The target was a bacterial NusB/RsmB/TIM44 domain-containing protein.

Target sequence: MLPIKKFKDALLEMYEAEARGEMKILMNSENELIKTFLENREKIDKLISETLGRKLDSIIPIEKCIIRISLSALILGEKLEDVIRSTKRLSQLYCSTNSHKFLIASILKIKEKIENP

Starting antibody Fv, numbered sequentially along each chain: VH: EVQLQESGPSLVKPSQTLSLTCSVTGDSGNNAAWSWIRKFPGNKLEYMGYIYSPEDTEYHPSLKSRISITRDTSKNQHYLQLSSVTTEDTATYYCANHPLQYWGEGTLVTVSA VL: DIVLTQSPATLSVTPGDSVSLSCRASQSVSFLLHWYQQKSHESPRLLIKYVSTLESGIPSRFSGSGSGTDFTLSINSVETEDFGMYFCQQMRSEPFTFGGGTKLEIK

Here is the predicted structure of the unmutated complex.
Amino acid sequence: MLPIKKFKDALLEMYEAEARGEMKILMNSENELIKTFLENREKIDKLISETLGRKLDSIIPIEKCIIRISLSALILGEKLEDVIRSTKRLSQLYCSTNSHKFLIASILKIKEKIENP
Amino acid sequence: EVQLQESGPSLVKPSQTLSLTCSVTGDSGNNAAWSWIRKFPGNKLEYMGYIYSPEDTEYHPSLKSRISITRDTSKNQHYLQLSSVTTEDTATYYCANHPLQYWGEGTLVTVSA
Amino acid sequence: DIVLTQSPATLSVTPGDSVSLSCRASQSVSFLLHWYQQKSHESPRLLIKYVSTLESGIPSRFSGSGSGTDFTLSINSVETEDFGMYFCQQMRSEPFTFGGGTKLEIK
């Protein structure tokens, strides 16, 4: 199970890159969640937009980054239960009170699509 | 809508433990992170620490040896304990959610002999 | 600890003036910077989150800008209800810290 610090660090790196419009700065990251995202960026972002039925840039940036990081953790082989727990923790630290409901539903919906194509 | 209210003593003697309660109403706020902040005379704000799920805490390093933040989710309350207080701990104490969207009304605690 | 330095310490203005309040960080806080207003005998109130995102219910005359180490809170056409203290706060690195505040007062 990846520690919450790994998730926090990845989120803050990705959010900064998103906010600056400079996703290339992530290429120097040593965080395995960031590396996994970059290796799977097109797949992850497509899954998000298709499953949620909305454009990627219509999603609140901090929430988008959390979904990306959580999906990257699933790709790394983390258990769904552990990813959901970490997603709740990130939401508690960085998001509005009810964001966790959206985030968890999104991750569950995307995982279901991967498993039942 | 979330509402927060601090309660506890307004006067504490040096060397004693300051204990405050934050009561949360207006929603199921159980999935929130809960913070304690204090405002010193002279308008200086200090972020004392926070607690989030399950019972993880992060404390200001200068307070780490004296502070405890805990919660009781069944009562929708969270608590601040600050031990070995001095007059320098005189401040208005606030509880808040994270990222400090909702704040309590604040309670002035005076530490005096 | 990341030190947030706010300037000016006091800003005296007439209602209708437009003003800018500065917050400078001792090291980069990325975009994890928030602004609060505190009026006399009230609790702090979140105005702007993530540098520039206006909190729900806050008038559009408030805006925020900046990145990294230099941030600005702007008030276009100050109203009498805007007088009070303004604080910036970073949540990039623990311990989370606040600026020393800017007092906005009537001239």

All structures and binding effects described here came from computation, not measurement.

## Design 1

When introduced into the starting antibody, heavy-chain Y50W/light-chain L32A greatly impaired predicted binding. Heavy-chain Y50 had rested against target L93, and light-chain L32 against target L12. With one side chain enlarged and the other trimmed, the complex could not be modelled reliably. Either replacement could have been responsible, and neither was kept.

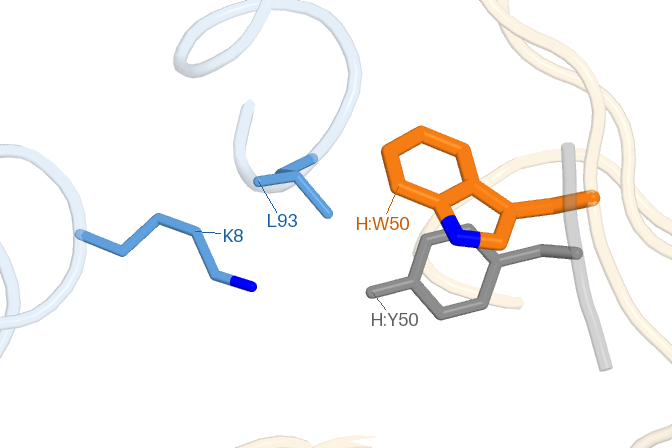
Heavy-chain Y50W near target K8 and L93, with the old side chain gray, the new one orange and target residues blue. Only one of the repeated predictions is pictured each time, with dashes for its possible hydrogen bonds; a bond that most other predictions lack is treated as absent in the text.

## Design 2

With light-chain F31P, binding was expected to increase over the starting antibody. In CDR-L1, phenylalanine had lain against target Y15, A19 and R20, whereas proline met Y15, E16 and A19. Light-chain S30 lost its contact with target E16, but light-chain S28 gained a hydrogen bond to it. The compact, rigid ring may have seated the loop better against this helical surface. This design became the incumbent.

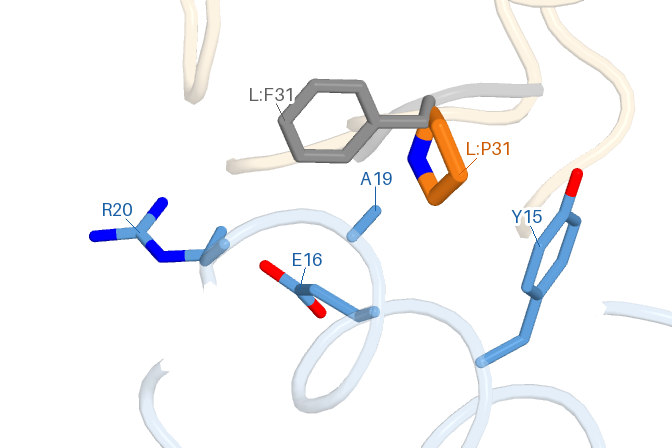
Light-chain F31P beside target Y15, E16, A19 and R20.

## Design 3

Adopting heavy-chain N31E left the target held about equally tightly in the prediction. Glutamate in CDR-H1 gave up asparagine's hydrogen bond to target H100, while forming a salt bridge with K88 and a backbone hydrogen bond to Q92. The exchanged polar contacts may have been of similar worth, and the incumbent stayed.

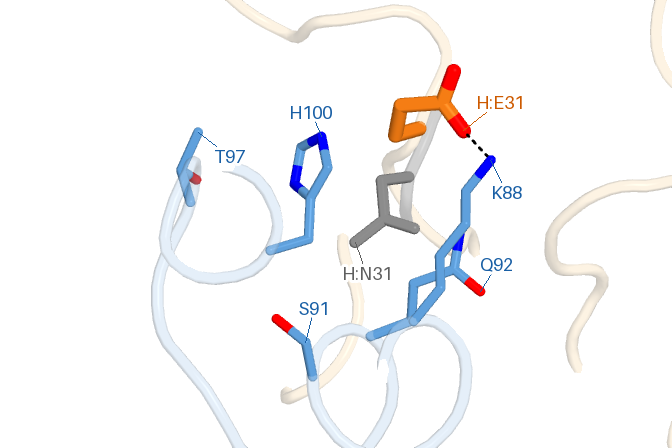
Heavy-chain N31E among target K88, Q92 and H100.

## Design 4

Edited by heavy-chain Y50F, the antibody was predicted to bind far less strongly, and no reliable binding arrangement emerged. Tyrosine's packing on target L93 did not explain this, since phenylalanine offers the same ring. Both this variant and the earlier tryptophan lacked the hydroxyl, suggesting that it mattered. The incumbent kept Y50.

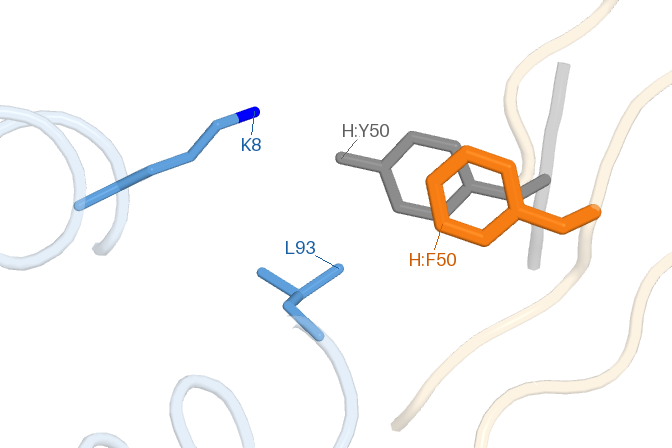
Heavy-chain Y50F near target K8 and L93.

## Design 5

When introduced into the incumbent, light-chain L32F improved predicted binding. Leucine had touched target L12 and Y94, and phenylalanine reached Y15 as well, probably filling this hydrophobic patch more completely. Elsewhere, heavy-chain S53 gained a backbone hydrogen bond to target R89, while light-chain S28 lost its bond to E16. The replacement was carried forward.

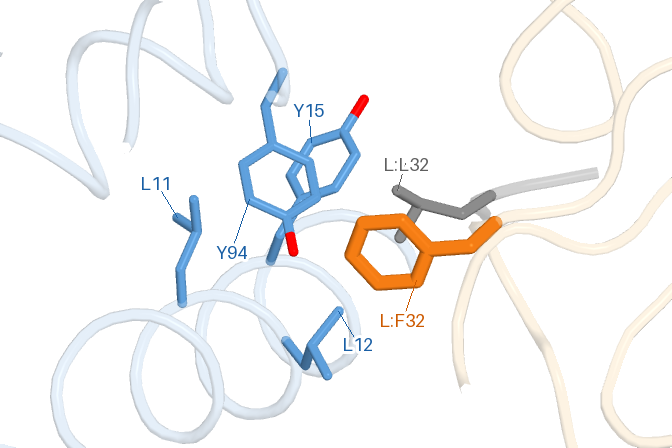
Light-chain L32F against target L12, Y15 and Y94.

## Design 6

Once heavy-chain A32N/Q101E was included, binding was expected to rise. Alanine had only grazed target Q92, and the CDR-H3 glutamine had made no lasting contact. Now asparagine hydrogen-bonded to target T97, and glutamate to S96 and T97, including the latter's backbone. The hydroxyls and backbone of this target loop suit polar partners, which plausibly outweighed the lost bond between heavy-chain N31 and target H100. Both replacements were kept, their separate contributions unknown.

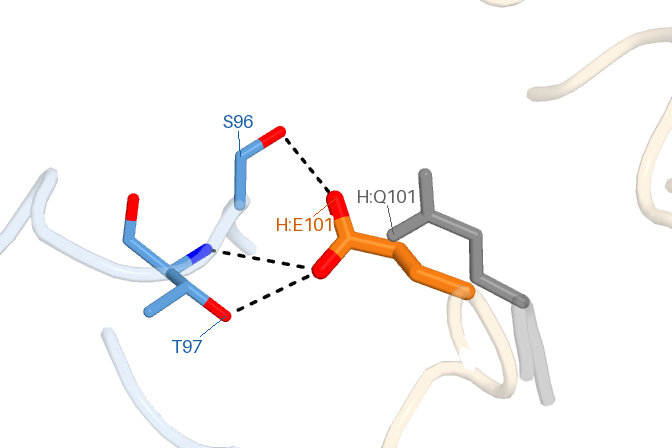
Heavy-chain Q101E beside target S96 and T97.

## Design 7

With heavy-chain S28F/N31L adopted, the modelled hold on the target was much weaker. Phenylalanine, like serine, hardly reached target T97. Leucine lost asparagine's hydrogen bond to target Q92 and its packing on Q92 and H100. Heavy-chain N32, A33 and E101 also lost contacts, suggesting that the hydrophobic pair unsettled this polar region. The incumbent stood.

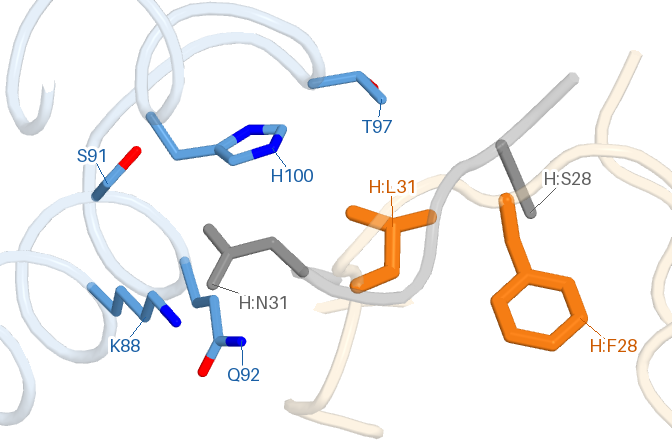
Heavy-chain S28F/N31L near target Q92, T97 and H100.

## Design 8

Carrying heavy-chain N32S/light-chain F32V, the antibody was predicted to bind less strongly. Serine lost asparagine's hydrogen bond to target T97, and heavy-chain E101 let go of T97 too. Valine only brushed target L12, where phenylalanine had covered L12, Y15 and Y94. Both side chains may have been too short, although their effects were not separated. Neither was retained.

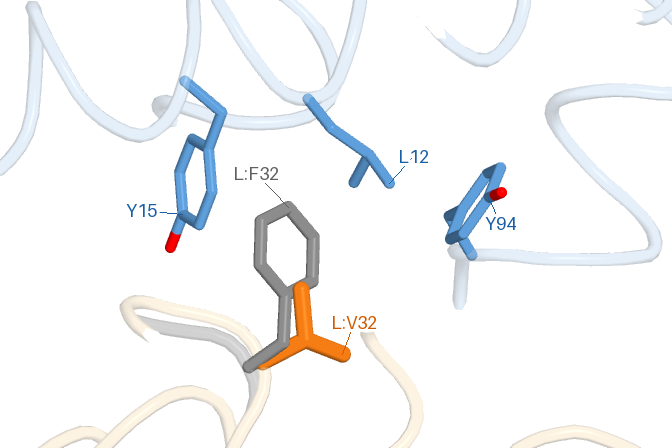
Light-chain F32V near target L12, Y15 and Y94.

## Design 9

Introducing light-chain S28K impaired predicted binding. Serine had scarcely touched target E16. Lysine formed a salt bridge with it, but also brought positive charge close to target R20, and light-chain K49 lost a hydrogen bond to target S96. Repulsion and that loss may have cost more than the bridge supplied, so the incumbent remained.

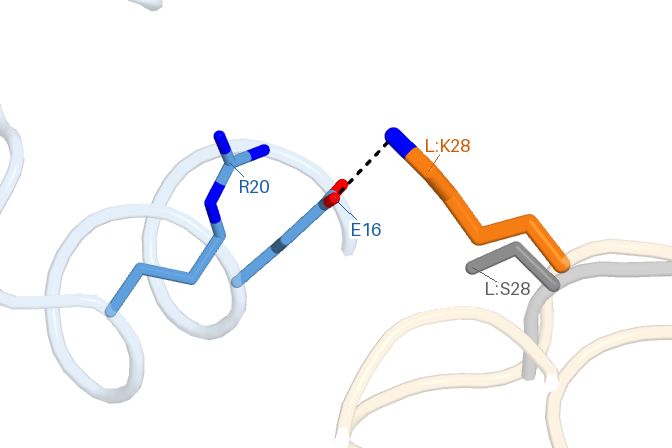
Light-chain S28K near target E16 and R20.

## Design 10

For the heavy-chain G29I/H98G variant, binding was expected to increase. Position 29 made no persistent target contact before or after. In CDR-H3, glycine surrendered histidine's packing on target L93 and its hydrogen bond to that residue's backbone. Meanwhile, light-chain M91 gained contact with L93, and heavy-chain N97 took over from N32 in bonding to target T97. The direct contacts did not explain the gain, though the loops may have settled more favorably. The pair entered the incumbent.

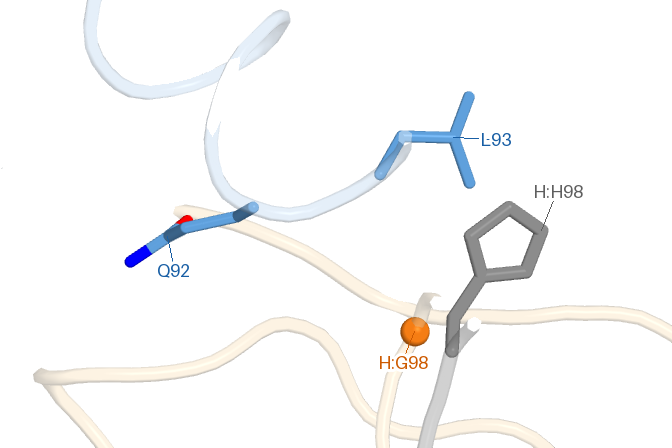
Heavy-chain H98G beside target Q92 and L93.

## Design 11

Adopting heavy-chain Y52T/light-chain F96W tightened the predicted hold on the target. In CDR-H2, threonine touched target R89 and L93, where tyrosine had touched only R89. In CDR-L3, tryptophan extended phenylalanine's contact with target L93 to Y94. Heavy-chain P54 gained packing on target R85 and a backbone hydrogen bond to R89, although heavy-chain D56 lost its salt bridge with R89. The smaller residue may have let CDR-H2 approach while the larger ring covered more hydrophobic surface. Both were carried forward.

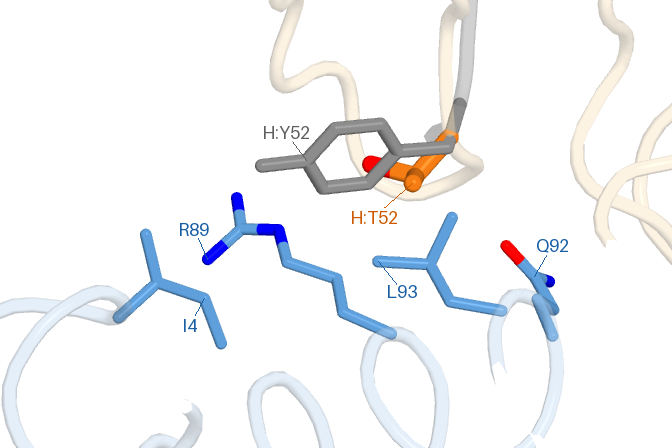
Heavy-chain Y52T near target R89, Q92 and L93.

## Design 12

Edited by heavy-chain N30D, the antibody was predicted to bind about as strongly as the incumbent. Aspartate preserved the backbone hydrogen bond to target K88 and added one to Q92. With the contacts running through backbone atoms, the new charge apparently mattered little. N30 stayed.

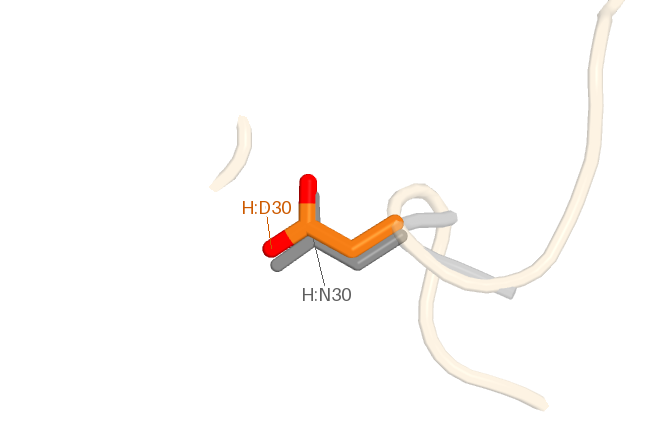
Heavy-chain N30D, with no target residue close enough to be drawn.

## Design 13

When introduced, heavy-chain S53T had essentially no effect on predicted binding. Both residues made a backbone hydrogen bond to target Q92, and the extra methyl group found no new contact. The incumbent was unchanged.

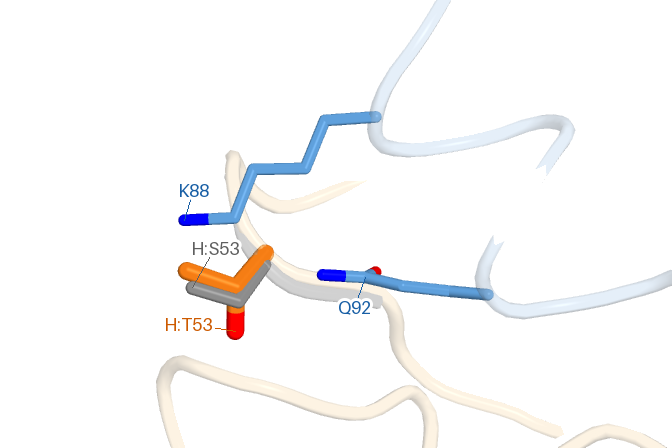
Heavy-chain S53T near target K88 and Q92.

## Design 14

Once heavy-chain N32L/G98N was included, binding was expected to decrease. Leucine packed against target T97 and asparagine against L93, where their predecessors had made only glancing contact. However, heavy-chain S53 and P54 lost their backbone hydrogen bonds to target Q92 and R89, and P54 left R85. Local gains may have come at the expense of CDR-H2's fit, and the pair was dropped.

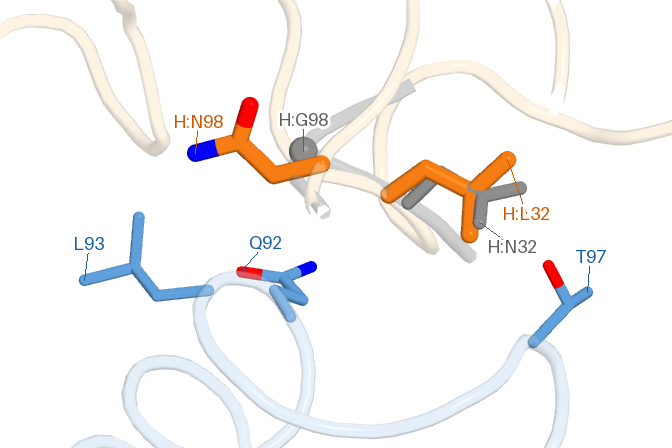
Heavy-chain N32L/G98N near target Q92, L93 and T97.

## Design 15

With heavy-chain N31L/A33Y adopted, the target was predicted to be held far more weakly. Leucine lost asparagine's contact with target H100. Tyrosine spread across target R89, Q92 and L93, where alanine had met only Q92, but heavy-chain N30, T52 and S53 each lost a contact. The ring may have crowded its neighbors, though leucine could also have been responsible. The incumbent was retained.

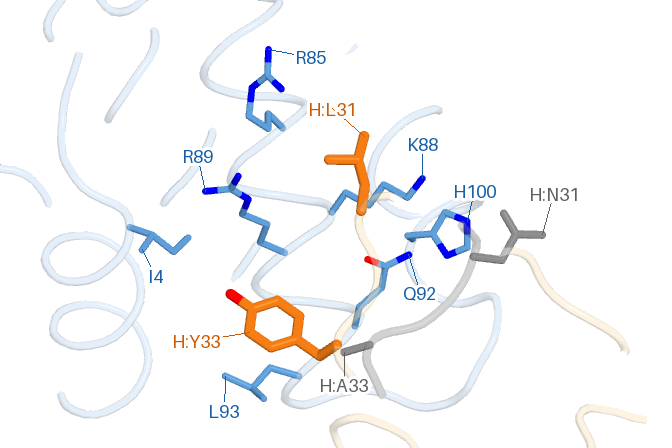
Heavy-chain N31L/A33Y among target R89, Q92, L93 and H100.

## What the predictions favored

Design 11 was the best overall, with a confidently modelled interface and far better predicted binding than the start. It carried heavy-chain G29I/A32N/Y52T/H98G/Q101E and light-chain F31P/L32F/F96W.

Final sequence: VH: EVQLQESGPSLVKPSQTLSLTCSVTGDSINNNAWSWIRKFPGNKLEYMGYITSPEDTEYHPSLKSRISITRDTSKNQHYLQLSSVTTEDTATYYCANGPLEYWGEGTLVTVSA VL: DIVLTQSPATLSVTPGDSVSLSCRASQSVSPFLHWYQQKSHESPRLLIKYVSTLESGIPSRFSGSGSGTDFTLSINSVETEDFGMYFCQQMRSEPWTFGGGTKLEIK

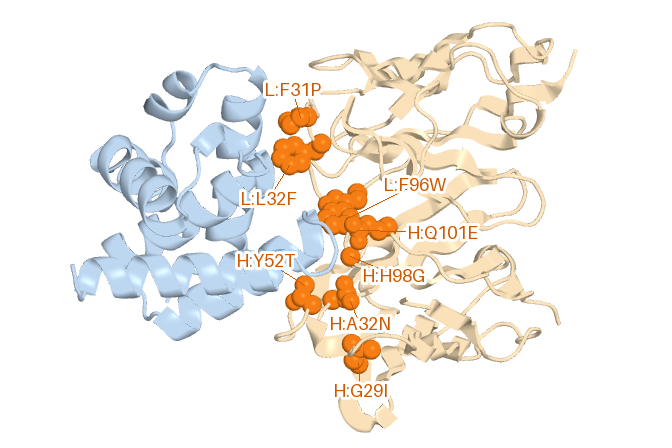
The final complex, with the target pale blue, the antibody pale orange and side chains differing from the start as orange spheres.

On the light chain, the predictions favored broad aromatic cover for target L12, Y15, L93 and Y94, supplied by F32, Y50 and W96, with compact P31 against target Y15, E16 and A19. Light-chain E94 and R92 formed salt bridges with target K8 and E16, respectively.

On the heavy chain, they favored tyrosine at position 50, which in the final model both packed on target L93 and hydrogen-bonded to K8. Small residues at 33, 52 and 98 accompanied a close fit along the target helix spanning R85 to L93. Polar side chains suited the region around target S96, T97 and H100, with E101 bonding to the first two and N31 resting against the third.

The predictions argued against removing the heavy-chain Y50 hydroxyl or placing lysine at light-chain 28, near target R20. Leucine at heavy-chain 31, bulk at heavy-chain 33 and small residues at light-chain 32 were also disfavored, though only tested in pairs. An added contact was a poor guide when neighboring residues lost theirs.